Side-chain swaps in a nanobody against a PTS EIIA domain

The target is a PTS EIIA type-2 domain-containing protein from Lacticaseibacillus.

Target sequence: MLATYTNLNAISTNQDYSTASTALHAAGTLLERGGFSNPAYTDAILDNYQHNGAYFVIAPGIALPHARPIGVLKSGISILTLKTPLDFGNTANGPADLIVALAATGNNDHLALLSQLVTTLSDRWRYQQLVAAESAAALYQLLE

Starting nanobody (both chains are numbered sequentially): EVQLVESGGGLVQAGGSLRLSCVASGIGASVDAMAWYRQPPGNERDWVATIIGDWINYADSVKGRFTVSRDNAKNTLYLQMNSLEPEDTATYYCWDLLDEIWGQGTLVTVSS

Modelled complex:
Amino acid sequence: MLATYTNLNAISTNQDYSTASTALHAAGTLLERGGFSNPAYTDAILDNYQHNGAYFVIAPGIALPHARPIGVLKSGISILTLKTPLDFGNTANGPADLIVALAATGNNDHLALLSQLVTTLSDRWRYQQLVAAESAAALYQLLE
Amino acid sequence: EVQLVESGGGLVQAGGSLRLSCVASGIGASVDAMAWYRQPPGNERDWVATIIGDWINYADSVKGRFTVSRDNAKNTLYLQMNSLEPEDTATYYCWDLLDEIWGQGTLVTVSS
């Protein structure tokens, strides 16, 4: 259950950002607020985007930013939904409005989180419910 | 450190097939969460396919023609490319999502 990997402090809904970097910074800051990471991990996520591009946009609407675990305190996720889908530069998958940042203390946890997320979000109805949630509490209930 | 080495590229006529390999080596190497990208000459790197555990997703431009698979015993990721078109001409890269590294690439040229 994805709810065991997040909390209300790590969820923000219906936000707007003008640039990919500000949205990624916000997703990383949510991990910090949730107790999963410190600011070094947010910096690592941004550095990965700058050096490796939009590898984390894995399907239409869905971005899973992550980095090697510098500054990870415990395994978990942040969830950020956007009013307007944002272009990260992945031409094949297009813009994203569901941004789930992943923090994992090791590769086994990282693979487990990635696997759960892609399995859950491959259902387009589930994806649509998540992006339509009007509050962090409403979104959290969908993960239970 | 993990290293990725792609191979299997070459010159092929339109309608033909190629199989690319990506071998992961080094301490902790795995092919559990991987992607294929390609970079056409003079263009940006484009996503081709992603495989995470048993989940696989393909770019629309390659669906039905390309197949991703893996052999965990050999730490090897494969890309089977069928019905190749000149627009598939590119340098193909594998990407390791967990270790966040790129391979060096293998060139595929599809002639008309």

All structures and binding effects here come from computation, and none has been measured in a lab.

The first round swaps W to Y at position 55 in the nanobody's CDR2, where tryptophan rests against target I58 and V118. The variant scores below the starting design, which remains the current lead. Tyrosine touches target S122 instead, so its smaller ring probably covers less of that hydrophobic patch.

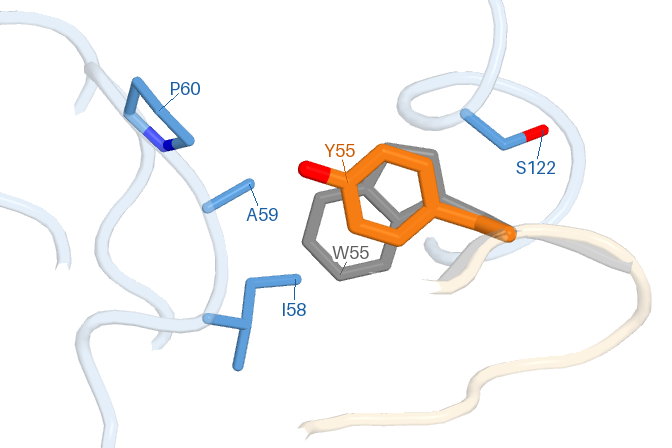
W to Y at position 55 near target I58, A59, P60 and S122, with the old binder overlaid on the new pose (old side chain gray, new one orange, target residues blue). Here and below, any dashes link polar atoms that lie close in one sampled model; the discussion ignores those that don't recur across predictions.

Round two tries D to Y at position 32 in CDR1, where aspartate lies against target L111. This is predicted to be deleterious and is dropped. Tyrosine keeps L111 and also reaches target L114 and S115, so the contacts alone don't explain the decline.

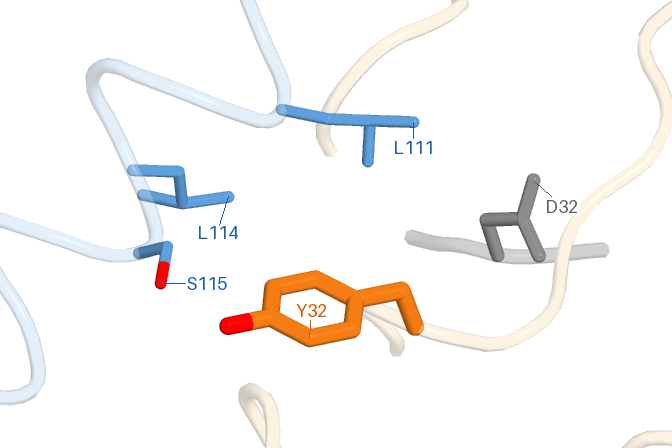
D to Y at position 32, with target L111, L114 and S115.

Next is E to H at position 100 in CDR3. The glutamate hydrogen-bonds to target N48 and the backbone of R68, and touches A67. Histidine scores above it, giving a new lead. It gives up the R68 bond, but hydrogen-bonds to target N48 and H66 and nestles against both, as well as Y55 and A67. Nanobody D99 also gains a bond to target N107. A polar ring likely suits this site because it can both pack and hydrogen-bond.

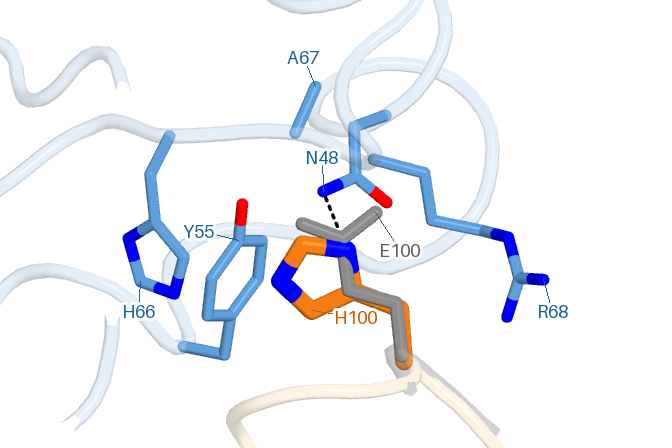
E to H at position 100, with target N48, Y55, H66, A67 and R68.

Round four swaps L to S at position 98, a CDR3 leucine in contact with target N107, H110 and L111. The result scores far below the current lead. Serine hydrogen-bonds to H110 but loses the packing, and the bonds from nanobody D99 to target N107 and nanobody H100 to target H66 disappear. A small polar group seems a poor substitute for hydrophobic bulk against this helix.

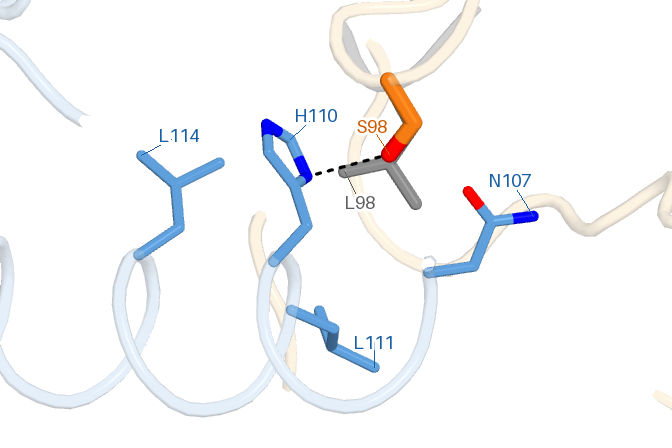
L to S at position 98, with target N107, H110, L111 and L114.

In CDR2, round five changes I to L at position 52, which sits on target L114, S115 and V118. The swap is predicted to be deleterious, so isoleucine stays. Leucine retains L114 and V118 but misses S115. The two side chains are the same size, which suggests that the branching point matters for the fit.

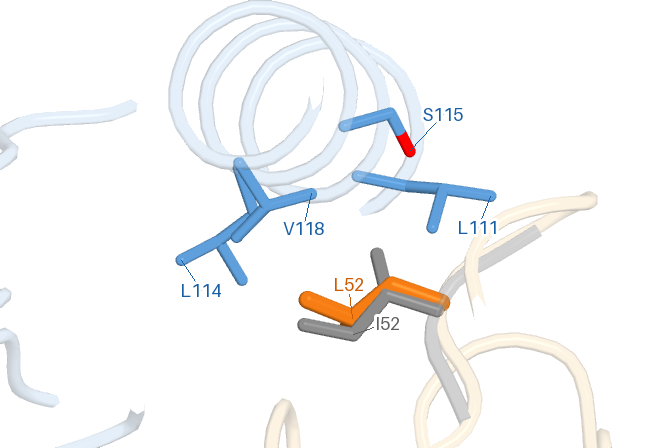
I to L at position 52, with target L111, L114, S115 and V118.

Then comes N to L at position 57, where the CDR2 asparagine hydrogen-bonds to the backbone of target I58. This scores below the current lead. Leucine leans on target A59 instead, and nanobody D99 loses its bond to target N107. The likely cost is that a hydrocarbon side chain cannot satisfy the backbone group asparagine was pairing with.

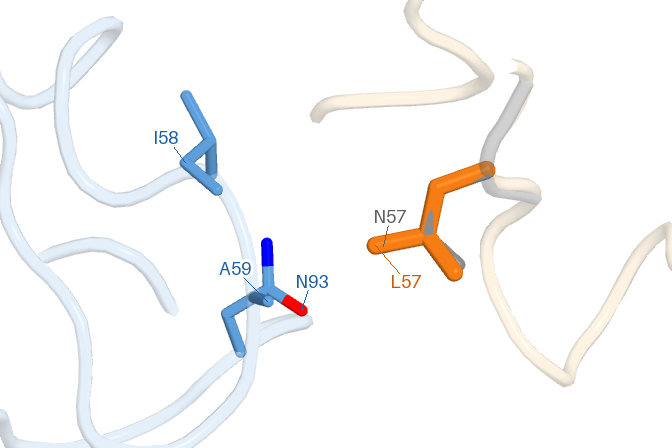
N to L at position 57, with target I58, A59 and N93.

Round seven tries W to N at position 55. In the current lead, this tryptophan covers target I58 and V118 and also hydrogen-bonds to S122. The prediction is strongly deleterious. The variant has no reliably modelled binding arrangement, so its contacts can't be interpreted, though losing a large nonpolar surface is a plausible cause.

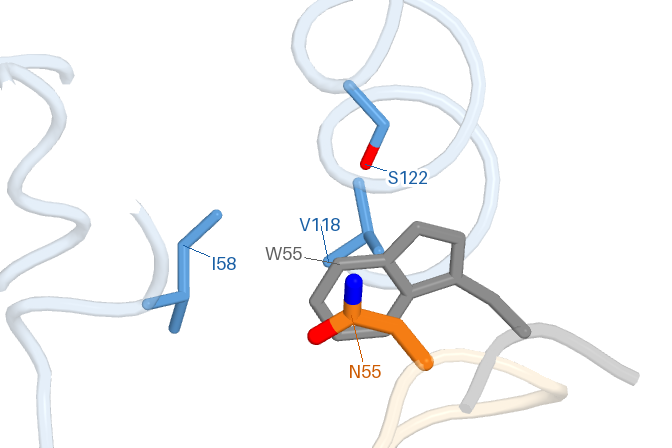
W to N at position 55, with target I58, V118 and S122.

Round eight swaps W to L at position 55, replacing the same ring that meets target I58, V118 and S122. It scores far below the current lead. Leucine still touches I58 and V118 but cannot hydrogen-bond to S122. Contacts shift elsewhere too: nanobody Y37, L97 and H100 find new partners, while H100 loses its packing on target N48 and Y55 and its bond to H66. Taken together, the swaps here suggest a need for a large aromatic ring, with tyrosine only a partial stand-in.

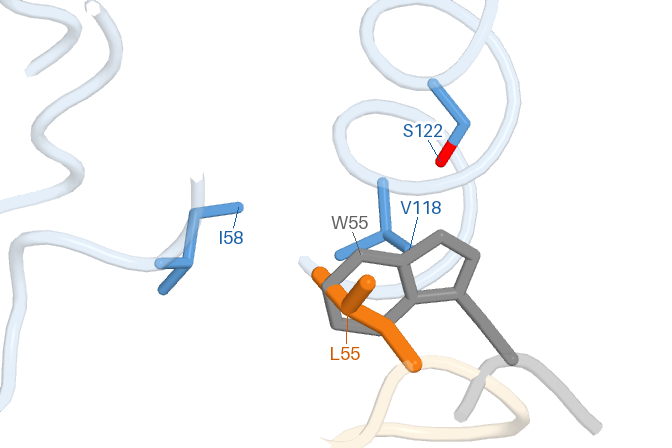
W to L at position 55, with target I58, V118 and S122.

Over in CDR1, the next swap is A to L at position 33, where alanine only grazes target L111 and L114. This is predicted to be highly deleterious. Leucine presses against target H110, L111 and L114, while the bonds from nanobody D99 to target N107 and nanobody H100 to target H66 are lost. The added bulk may crowd the site and unsettle CDR3.

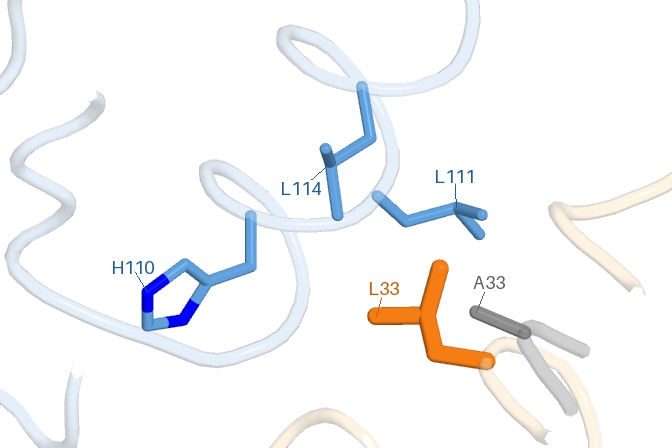
A to L at position 33, with target H110, L111 and L114.

Round ten makes the swap D to E at position 32, the aspartate beside target L111. The predicted effect is neutral, and the lead keeps aspartate. Glutamate makes the same contact with the same charge, so the site apparently tolerates a little extra length better than a bulky ring.

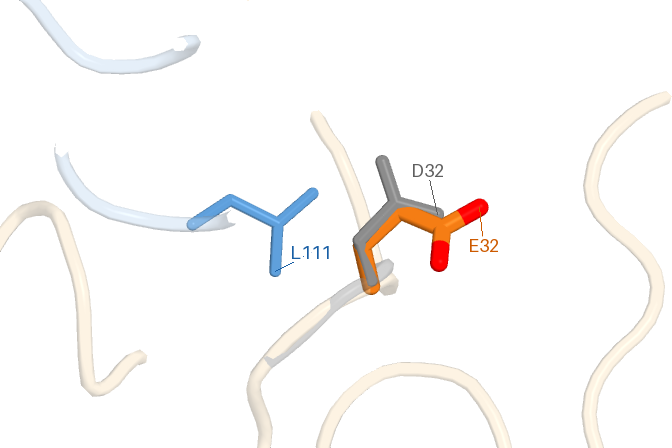
D to E at position 32, with target L111.

Round eleven tries A to I at position 33, the alanine just brushing target L111 and L114. The variant scores below the current lead, though by less than the leucine version. Isoleucine packs against both target leucines, and nanobody H100 gains a hydrogen bond to target Y55. However, the D99 and H100 bonds lost with leucine go again, along with the one from nanobody W102 to target N52. Position 33 appears to have little room to spare.

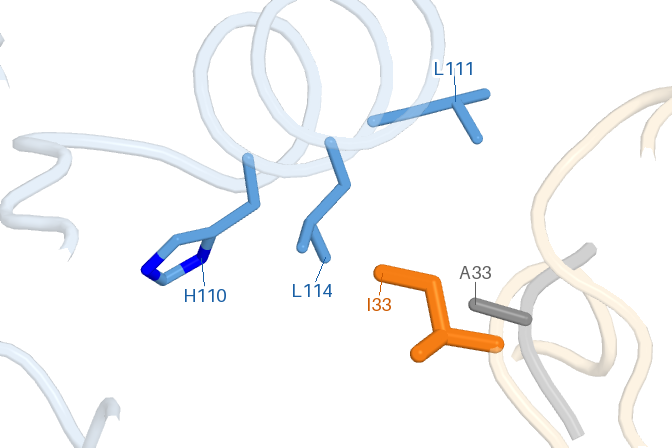
A to I at position 33, with target H110, L111 and L114.

The following swap is H to D at position 100. The histidine hydrogen-bonds to target N48 and H66 and also lies against Y55 and A67. Aspartate scores far below it. The new side chain bonds to target N52 and touches R68 instead, and nanobody W102 settles against N52, but the backbone of nanobody L97 loses its bond to target H66. Both acidic residues trail histidine, probably because neither fills the site as a ring does.

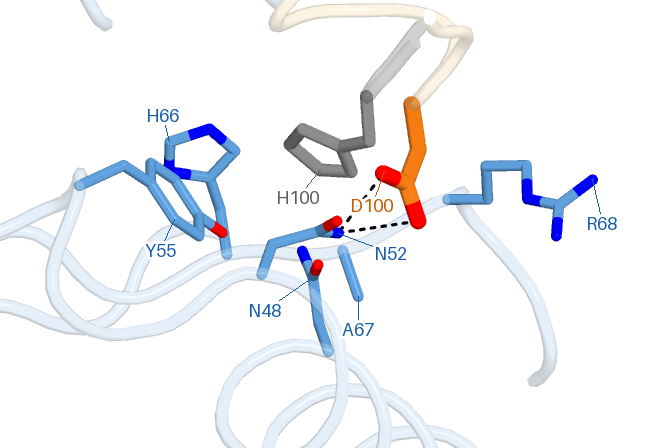
H to D at position 100, with target N48, N52, Y55, H66, A67 and R68.

Round thirteen swaps G to N at position 53 in CDR2, where glycine makes only glancing contact with target S115. This is predicted to be beneficial and becomes the current lead, with H100 carried along. Asparagine rests on target L111 and hydrogen-bonds to S115. It seems to fill open space while giving the serine a polar partner.

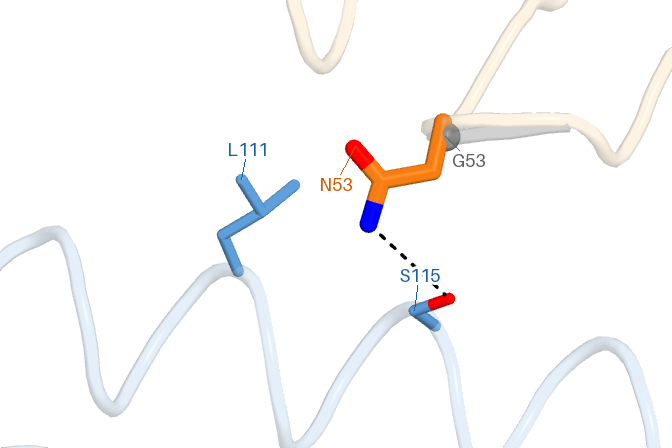
G to N at position 53, with target L111 and S115.

Round fourteen changes L to F at position 97 in CDR3, a residue that hydrogen-bonds to target H66 through its backbone. The variant scores above the current lead and replaces it. Phenylalanine packs against target Y55 and L114, and nanobody N53 now also packs against target S115. The backbone bond to H66 goes, as does the bond from nanobody D99 to target N107, but the added aromatic and hydrophobic contact presumably outweighs them.

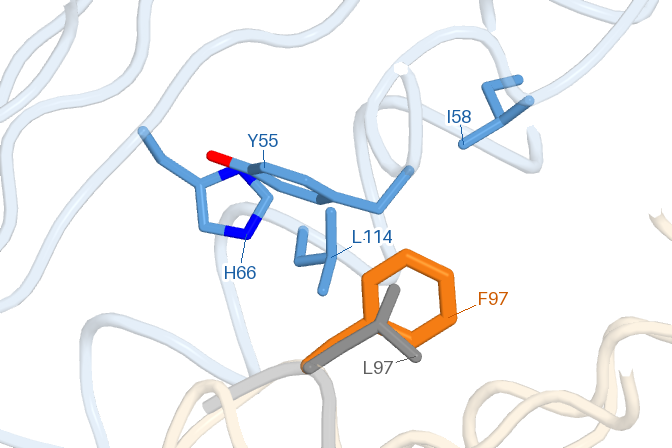
L to F at position 97, with target Y55, I58, H66 and L114.

Round fifteen tries N to Q at position 53, where asparagine touches target L111 and S115 and hydrogen-bonds to the latter. The swap is predicted to be neutral, so asparagine is retained. Glutamine reproduces those interactions, although nanobody W55 loses contact with target I58 and nanobody H100 packs less against target N48. Either amide seems able to serve the serine.

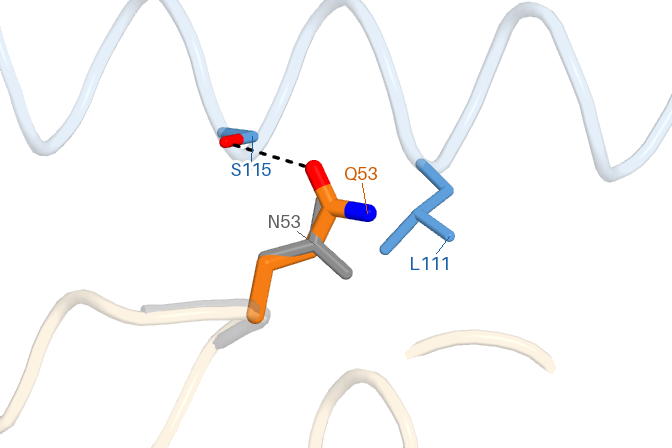
N to Q at position 53, with target L111 and S115.

The best design overall combines G to N at position 53, L to F at position 97 and E to H at position 100. It scores far above the starting nanobody, and its interface is predicted with confidence.

Final nanobody: EVQLVESGGGLVQAGGSLRLSCVASGIGASVDAMAWYRQPPGNERDWVATIINDWINYADSVKGRFTVSRDNAKNTLYLQMNSLEPEDTATYYCWDFLDHIWGQGTLVTVSS

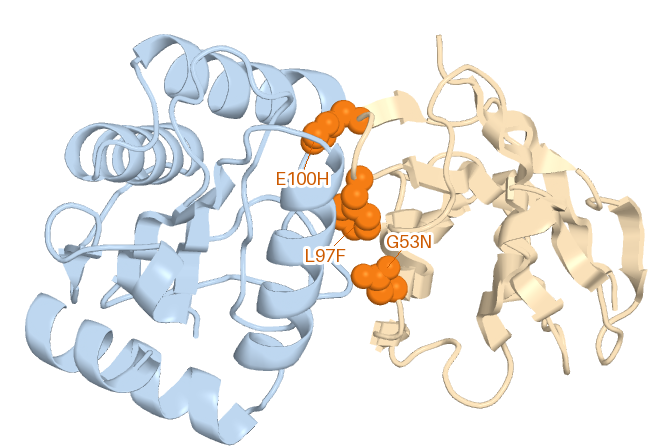
The final complex, with the target in pale blue, the nanobody in pale orange and the side chains that differ from the start as orange spheres.

For this target, the predictions favor well-fitted hydrophobic side chains along the helical face from H110 to S122. On the nanobody, that means leucine at 98, isoleucine at 52, and tryptophan at 55, which spans target I58 and V118 and hydrogen-bonds to S122. Around target Y55 they favor rings: phenylalanine at 97, which also reaches target L114, and histidine at 100, which also engages target N48 and H66. Amides fit at 53, facing target S115, and at 57, facing the target I58 backbone. Nanobody W47, W95, D99 and W102 also make contacts, but no swap tests them.

The predictions argue against extra bulk at nanobody position 33, tyrosine at 32, smaller residues at 55, serine at 98, acids at 100, and leucine at 52 or 57. Touching more of the target is not enough, since the favored side chains appear to be those that match both the space available and the polarity of their neighbors.